# Reading the Interface: A Binder for Ribulose-Phosphate 3-Epimerase

The surface covered here is an exposed strand with helices and loops around it. The strand offers backbone hydrogen-bonding groups and a row of mostly greasy side chains. The surroundings add more hydrophobic patches, some aromatic and charged side chains, and a few polar ones.

The target is ribulose-phosphate 3-epimerase from a Chloroflexota bacterium, possibly one domain of it. The binder is a 94-residue minibinder. Every structure and ranking below is computed, not measured, so experiments could tell a different story.

Target sequence: MLNNTQSIKIAPSILAADFAQLGKQVKEATESGADSIHIDVMDGHFVPNISIGSMIVPSIRSWSDLPFEIHMMVSEPDKYIKDFVDAGANIITIHIELPKIYIEQLTTKNNLELKPYCN

Starting binder sequence: MTRFEFIRQLLQAYYDEYGDELIVKIMLDDGNGRSVEESLALREDEDGRPIYPLSVRRFDNGRPTDLTREVTVTDPADLERVADEIIAELLAEN

In the starting model, the binder's strand 1 (Ile23 to Leu28) pairs with target residues Asn90 to Ile96 through backbone hydrogen bonds. Its helix 1 lies over target Asp78, Ile81 and Val85, and its helix 2 lies near target Tyr102 and Leu106.

Each design is compared with the parent, the best-ranked binder so far. A design that ranks better becomes the parent; otherwise its substitutions are dropped.

## The central strand

What happens when Met1→Gln, Lys25→Ala, Asp29→Glu and Asp84→Tyr are made together?

Prediction: this design ranks far worse, and the parent stays. Lys25, in strand 1, forms a salt bridge with target Glu69 and lies along Ile91 and Thr93. Ala25 keeps the backbone hydrogen bonds and touches Thr93, but loses the rest. Tyr84 moves from Tyr102 and Leu106 to Leu98. Losing the charge and reach of Lys25 probably hurts, though the four substitutions cannot be separated.

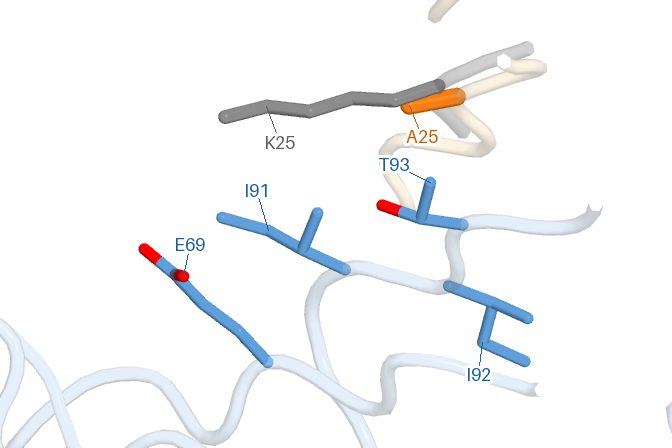
Lys25→Ala, with the old side chain gray, the new one orange, and target residues Glu69, Ile91, Ile92 and Thr93 blue. Dashes in these pictures mark polar contacts in a single prediction; the description keeps to bonds found in a majority of the models.

What does Lys25→Tyr do on its own?

Prediction: it is predicted to bind worse, so Lys25 remains. Tyr25 still covers target Ile91 and Thr93 and keeps the backbone hydrogen bonds to Ile92 and Ile94. The salt bridge with Glu69 disappears, as does the contact between binder Ile23 and Ile91. A neutral ring cannot replace the lysine's positive charge beside Glu69, which is a likely reason.

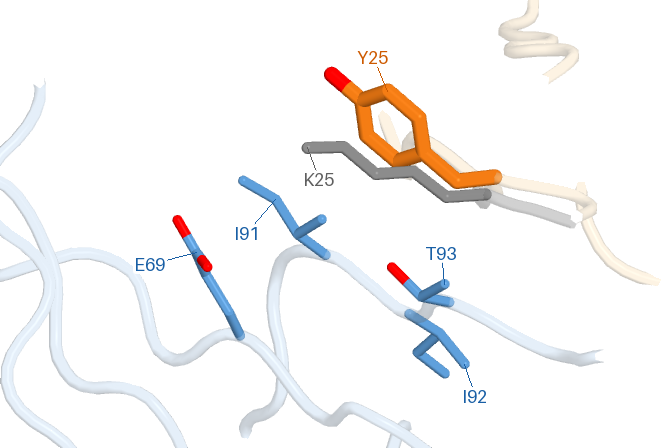
Lys25→Tyr beside target residues Glu69, Ile91, Ile92 and Thr93.

## The second helix

How does the parent respond to Ile26→Leu, Asp30→Ala, Asp84→Phe and Leu91→Phe?

Prediction: the design ranks better and becomes the parent, with all four substitutions carried forward. Asp84, in helix 2, hydrogen-bonds to target Tyr102 and touches Leu106. Phe84 gives up that bond but spreads over Tyr102, Gln105, Leu106 and Lys109. Phe91 newly reaches Leu106, while Leu26 keeps its predecessor's contacts with Ile94 and Ile96. Added hydrophobic surface on helix 2 may explain the gain, but credit belongs to the group.

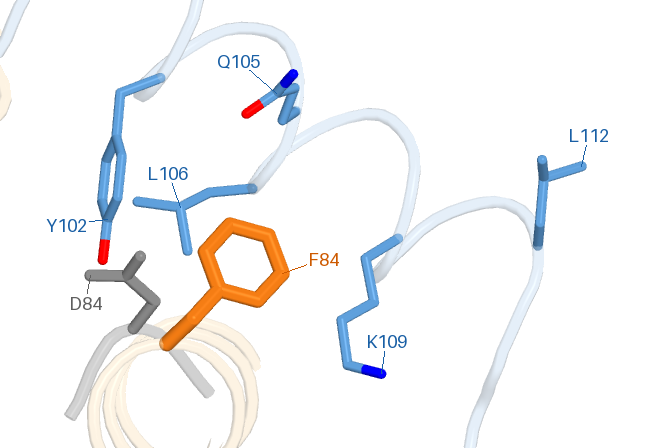
Asp84→Phe near target residues Tyr102, Gln105, Leu106, Lys109 and Leu112.

Does shortening an acidic side chain further along helix 2, Glu89→Asp, matter?

Prediction: it ranks about the same, and Glu89 is retained. Glu89 has no lasting contact with the target, and Asp89 only grazes Lys109. With the charge unchanged and so little contact either way, a flat result is unsurprising.

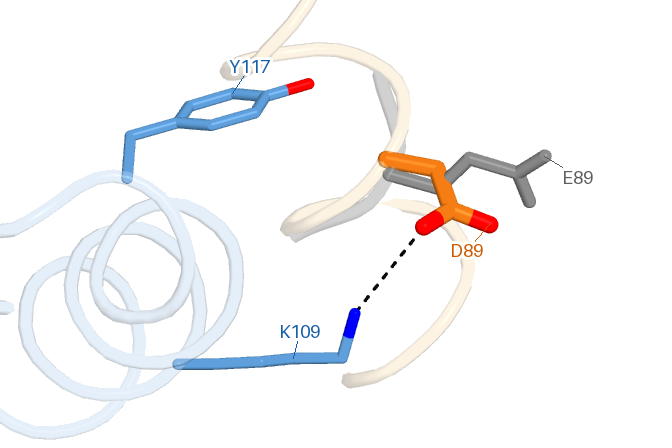
Glu89→Asp near target residues Lys109 and Tyr117.

What does adding a hydroxyl do in Phe91→Tyr?

Prediction: predicted affinity increases, and Tyr91 enters the parent. Phe91 rests on target Leu106; Tyr91 covers both Ile103 and Leu106. The modelled pose also moves, giving a salt bridge from binder Arg3 to target Asp78 and new contacts from Phe4 to Tyr117 and Leu10 to Val85. Phe84 loses Tyr102 and Gln105. The ring stays aromatic while gaining some polarity, which may suit this partly exposed edge.

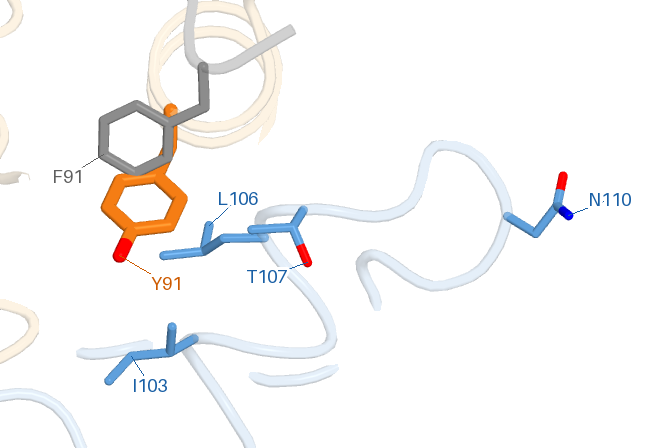
Phe91→Tyr near target residues Ile103, Leu106, Thr107 and Asn110.

## Strand 1 and its surroundings

With the parent changed, how do Lys25→Tyr and Val82→Ile fare together?

Prediction: this pair ranks far lower, and neither is kept. Tyr25 has the same direct contacts as Lys25, whose salt bridge with Glu69 is no longer present in this parent's model. Residue 82, in helix 2, has no lasting target contact in either form. Elsewhere, Arg3 loses its salt bridge with Asp78, and Phe4 and Leu26 leave Tyr117. The local contacts do not explain the size of the drop.

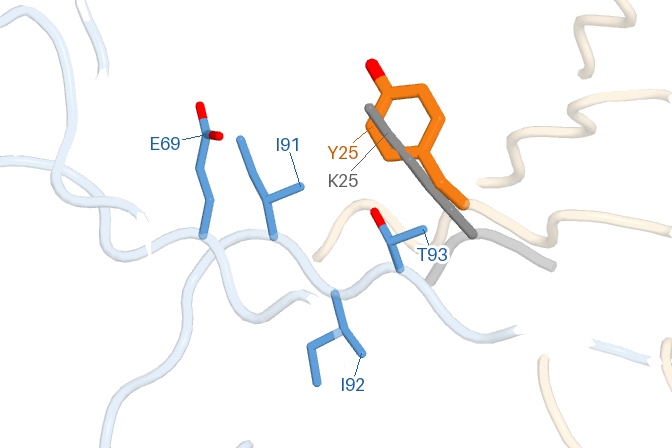
Lys25→Tyr in the newer parent, with target residues Glu69, Ile91, Ile92 and Thr93.

Can the strand and its rim accept Leu26→Glu, Leu28→Arg, Glu38→Gln and Glu80→Ser?

Prediction: the ranking is essentially unchanged, so the parent stands. Glu26 still touches target Ile94 and Ile96 but leaves Tyr117; Arg28 keeps Ile96 and Leu98. Gln38 loses a hydrogen bond to Tyr117, and Ser80 loses contact with Lys115. In the shifted pose, Leu10 reaches Lys82 and Tyr14 hydrogen-bonds to the backbone of Ala89. Gains and losses may offset each other, but the group hides individual effects.

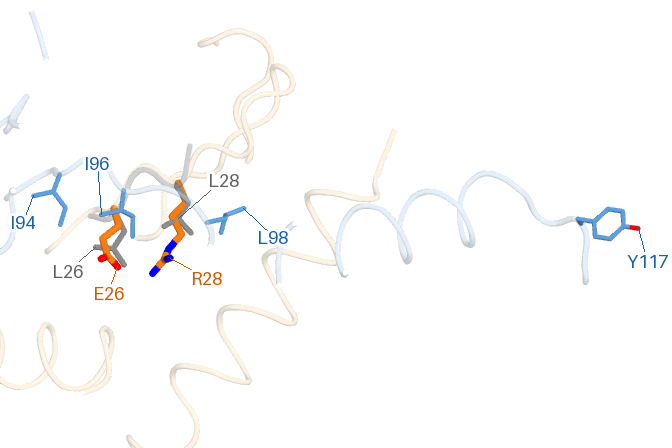
Leu26→Glu and Leu28→Arg near target residues Ile94, Ile96, Leu98 and Tyr117.

What if Lys25→Tyr is paired with Ser35→Ala instead?

Prediction: the design is predicted to bind far worse, and both substitutions are dropped. Tyr25 again matches Lys25 contact for contact, and residue 35, in strand 2, has no lasting contact before or after. Phe4, Leu26 and Glu38 all lose Tyr117, while Phe84 regains Tyr102. Weaker contact around Tyr117 may contribute, but the cause is not settled.

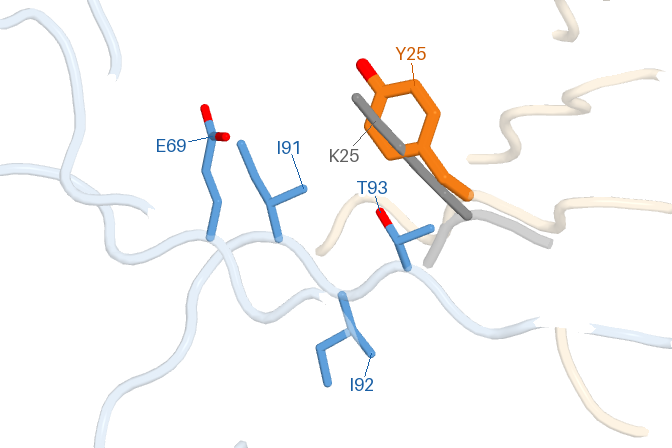
Lys25→Tyr, made alongside Ser35→Ala, with target residues Glu69, Ile91, Ile92 and Thr93.

## The first helix meets the strand

How do Arg3→Lys, Phe6→Leu, Asn32→Tyr and Glu38→Lys behave as a set?

Prediction: the set ranks far worse, leaving the parent unchanged. Lys3 preserves the salt bridge with target Asp78 and the contact with Ile96. Phe6, in helix 1, covers Ile81, whereas Leu6 makes only slight contact with Asp78. Lys38 loses the hydrogen bond to Tyr117, and Tyr32 finds no lasting partner. The smaller, non-aromatic Leu6 may leave Ile81 poorly covered, though it is one change among four.

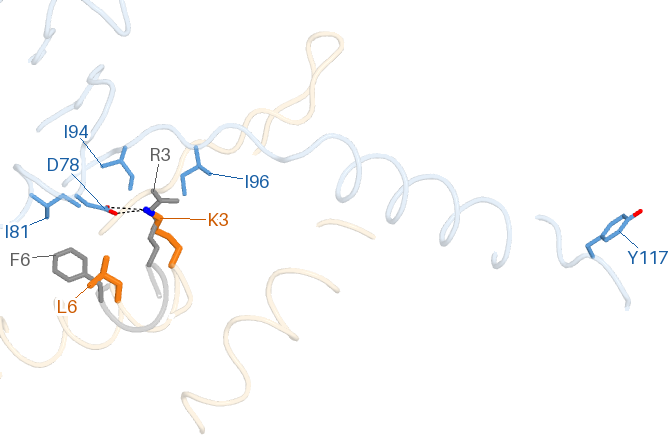
Arg3→Lys and Phe6→Leu near target residues Asp78, Ile81, Ile94, Ile96 and Tyr117.

What follows from Leu10→Asn, Leu22→Glu, Lys25→Glu and Glu38→Leu?

Prediction: predicted affinity falls far below the parent's, which remains in place. In the parent, Leu10 covers target Ile81 and Val85, Leu22 covers Val85 and Asn90, Lys25 lies on Ile91 and Thr93, and Glu38 hydrogen-bonds to Tyr117. The model gives no dependable placement for the new design, so its contacts cannot be read. Polar or charged groups at greasy positions, and a negative charge near Glu69, are plausible problems.

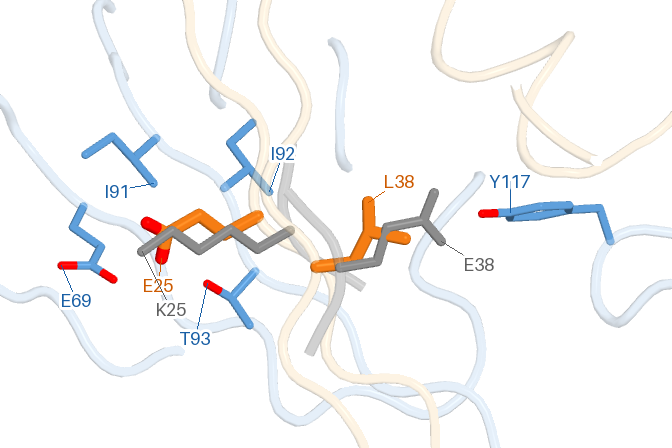
Lys25→Glu and Glu38→Leu laid onto the earlier design's pose, with target residues Glu69, Ile91, Ile92, Thr93 and Tyr117.

## Both helices against the target

What does Phe84→Asp do alone?

Prediction: it ranks worse, so Phe84 stays. In this parent, Phe84 lies against target Leu114, Lys115 and Pro116; Asp84 touches only Leu106. The pose shifts, and the Arg3 salt bridge with Asp78 and the contacts of Phe4 and Leu26 with Tyr117 are lost. Trading a large hydrophobic ring for a small charged group likely costs contact here.

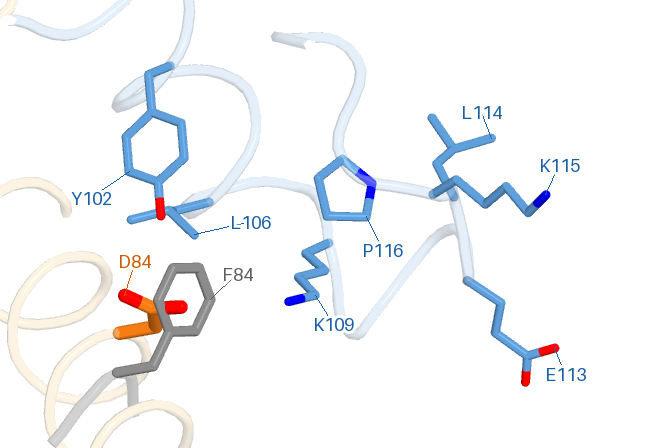
Phe84→Asp near target residues Tyr102, Leu106, Lys109, Glu113, Leu114, Lys115 and Pro116.

Does Lys25→Arg work when joined by Phe6→Leu, Glu21→Asn and Ala92→Ser?

Prediction: the combination ranks far lower and is set aside. Arg25 keeps the positive charge and every direct contact of Lys25. Leu6 loses Ile81, Ser92 gives up Thr107 for a glancing contact with Asn110, and Asn21 changes little. The shifted pose also loses the Arg3 salt bridge. The loss of Phe6's ring is one possible cause, but arginine itself is not tested alone.

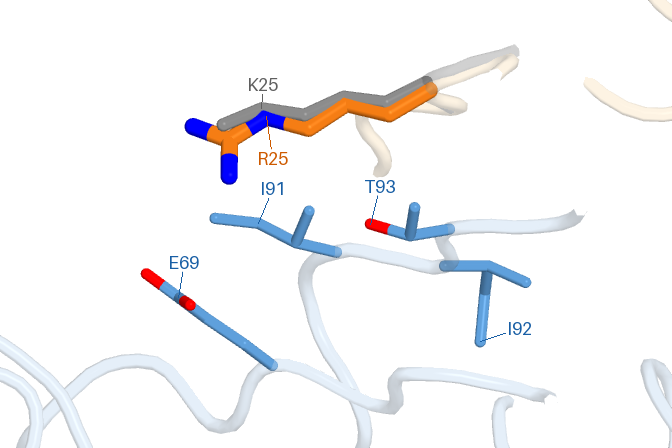
Lys25→Arg near target residues Glu69, Ile91, Ile92 and Thr93.

How do Phe6→Leu, Ala83→Glu, Phe84→His and Ala88→Asn perform together?

Prediction: they are predicted to bind far worse, and none is carried forward. Leu6 swaps target Ile81 for Asp78. His84 leaves Leu114, Lys115 and Pro116 for Tyr102 and Leu106, while Asn88 settles on Leu106. Glu83 has no lasting contact. New contacts form, yet the more polar helix 2 may suit this hydrophobic surface less well; the individual contributions stay unknown.

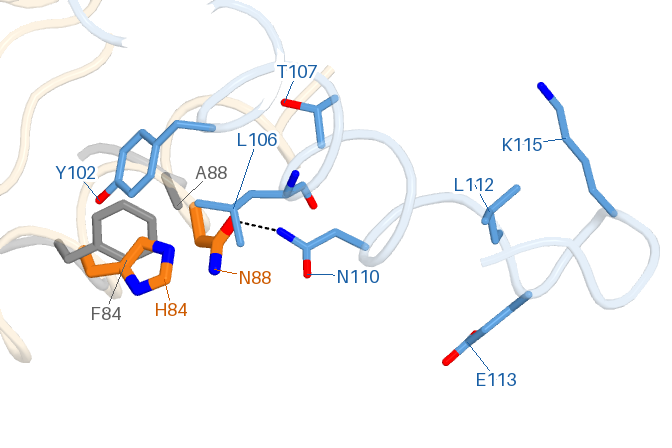
Phe84→His and Ala88→Asn near target residues Tyr102, Leu106, Thr107, Asn110, Leu112, Glu113 and Lys115.

What is the effect of Arg3→Val, Glu80→Leu, Ile87→Lys and Tyr91→Ser?

Prediction: the design ranks far worse, and the parent holds. Val3 keeps target Ile96 but loses Asp78 and its salt bridge. Leu80 no longer touches Lys115, Lys87 has no lasting contact, and Ser91 abandons Ile103 and Leu106. Smaller or more polar side chains probably leave hydrophobic surface uncovered, with the blame shared among them.

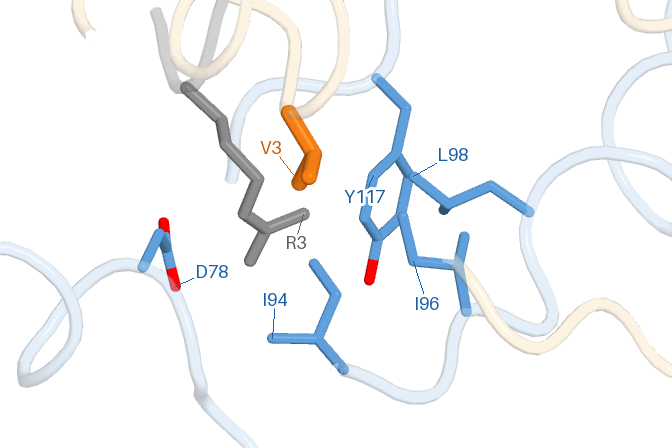
Arg3→Val near target residues Asp78, Ile94, Ile96, Leu98 and Tyr117.

## The first helix and the loop

What do Arg3→Met and Leu10→Phe do as a pair in helix 1?

Prediction: the pair ranks better and becomes the parent. Met3 gives up the salt bridge but still touches target Asp78 and adds Pro77 and Ile94. Phe10 keeps Ile81 and Val85 and adds Lys82. The shifted pose brings Ile7 onto Ile94 and Phe84 onto Ile96, while Phe4 and Leu26 lose Tyr117. Broader hydrophobic coverage may outweigh the lost charge pairing, but the pair shares the credit.

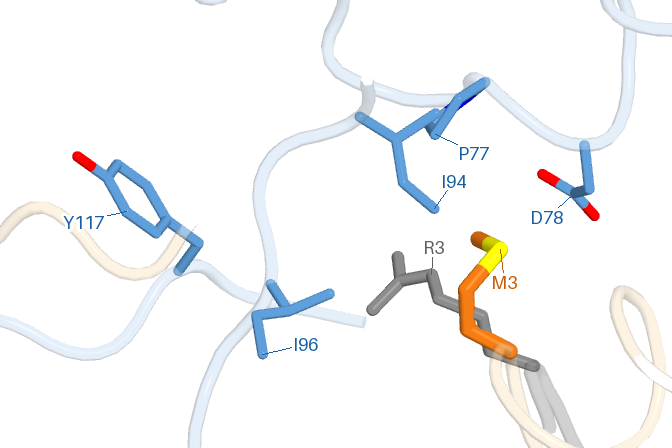
Arg3→Met near target residues Pro77, Asp78, Ile94, Ile96 and Tyr117.

How does this parent take Phe6→Ile with Asp29→Gln?

Prediction: the design ranks lower, and both substitutions are dropped. Ile6 still rests on target Asp78, and Gln29, in the loop after strand 1, gains firmer contact with His95 and Tyr117. However, Ile7 leaves Ile94, Phe10 leaves Val85 and Ile87 leaves Leu98. Losing the aromatic ring at position 6 may disturb helix 1, though this is not isolated.

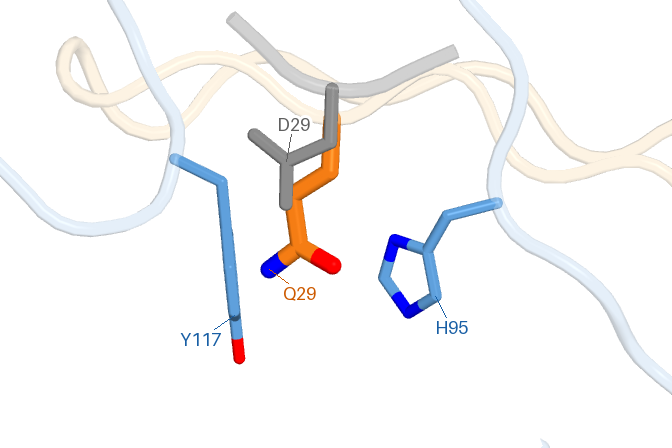
Asp29→Gln near target residues His95 and Tyr117.

## Strand, helices and the far edge

What happens with Ile23→Val, Ala30→Leu, Ile87→Val and Tyr91→Asp?

Prediction: predicted affinity decreases, and the parent is unchanged. Val23 retains the backbone hydrogen bonds to target Asn90 and Ile92 and the contact with Ile91. Leu30 gains Leu98, but Val87 only skims that residue. Asp91 loses Leu112 and Leu114, where Tyr91 now sits. A small charged group is a poor match for two leucines, a likely but unisolated cause.

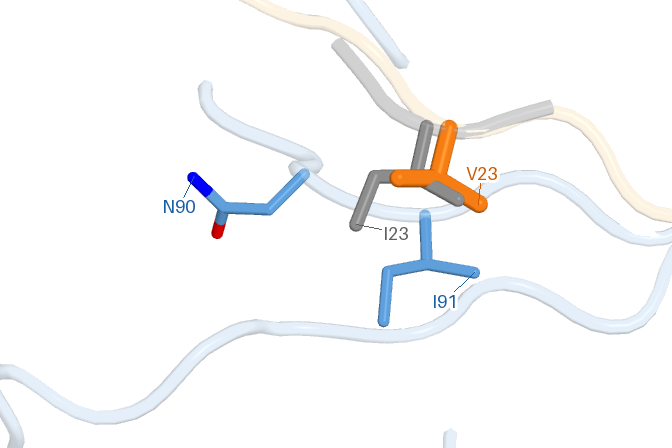
Ile23→Val near target residues Asn90 and Ile91.

Does the hydroxyl at position 14 matter in Tyr14→Phe?

Prediction: the ranking barely moves, and Tyr14 is retained. Both side chains rest on target Val85 from helix 1. The aromatic ring appears to supply the useful contact, with little need for the hydroxyl.

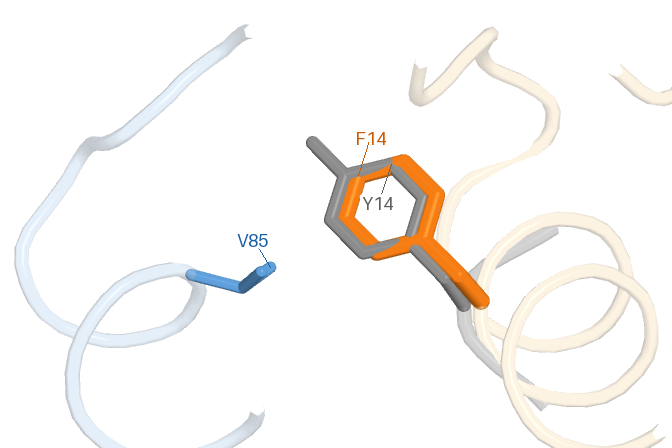
Tyr14→Phe near target residue Val85.

In this later parent, what does Phe84→Asp do?

Prediction: it is predicted to bind worse, so Phe84 is kept. Phe84 now covers target Ile96, Leu98, Pro99 and Tyr102; Asp84 touches only Leu106. Met3 and Leu28 gain Ile96, but Glu85 loses Tyr102 and Ile87 loses Leu98. A charged side chain probably cannot replace the ring's broad hydrophobic contact.

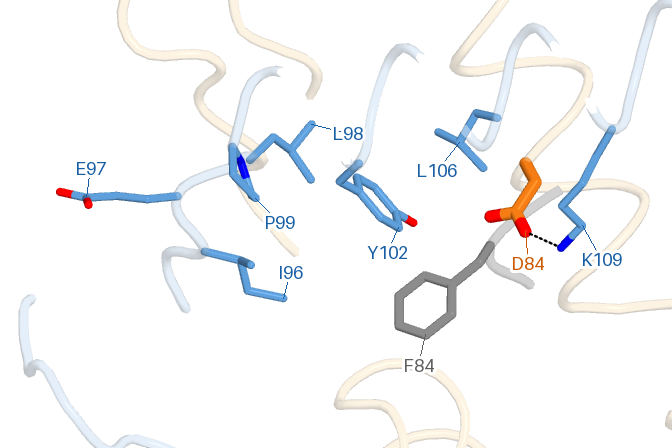
Phe84→Asp near target residues Ile96, Glu97, Leu98, Pro99, Tyr102, Leu106 and Lys109.

## The assembled interface

The overall best is the parent containing Arg3→Met, Leu10→Phe, Ile26→Leu, Asp30→Ala, Asp84→Phe and Leu91→Tyr. It ranks far better than the starting binder.

Final binder sequence: MTMFEFIRQFLQAYYDEYGDELIVKLMLDAGNGRSVEESLALREDEDGRPIYPLSVRRFDNGRPTDLTREVTVTDPADLERVAFEIIAELYAEN

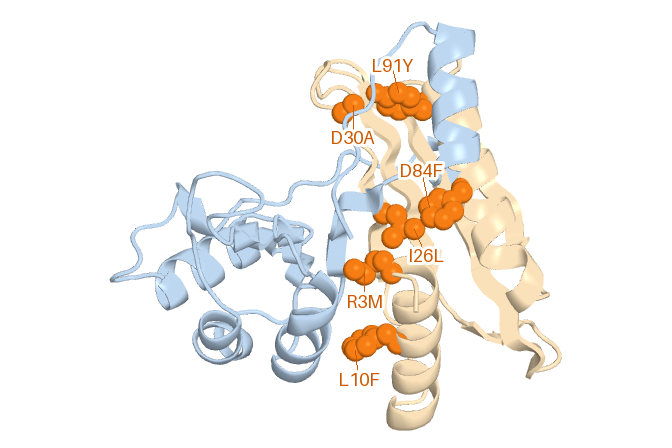
The whole final complex, with the target pale blue, the binder pale orange, and side chains that differ from the start shown as orange spheres.

## What this target wants from a binder

The predictions favor a strand that pairs with target Asn90 to Ile96, held between two helices with hydrophobic faces. At position 25, lysine is the safest choice: tyrosine alone ranks worse, while alanine, glutamate and arginine appear only in losing groups. Positions 26 and 28 seem more forgiving, since a group placing charges there ranks about the same.

On helix 2, position 84 favors phenylalanine. Returning to aspartate ranks worse in two different parents, and tyrosine and histidine appear only in losing groups. Position 91 favors tyrosine over phenylalanine; serine and aspartate both sit in losing groups.

On helix 1, Met3 and Phe10 work as a pair over target Pro77 to Val85 and Ile94. Phe6 is worth keeping, as every group replacing it with leucine or isoleucine loses, although no design tests it alone. Position 14 needs an aromatic ring more clearly than a hydroxyl.

Avoid placing small, polar or acidic side chains where the binder should cover the target's hydrophobic surface. Retaining a residue's direct contacts is also no guarantee: Tyr25 does so in later parents, and the designs carrying it still rank far worse.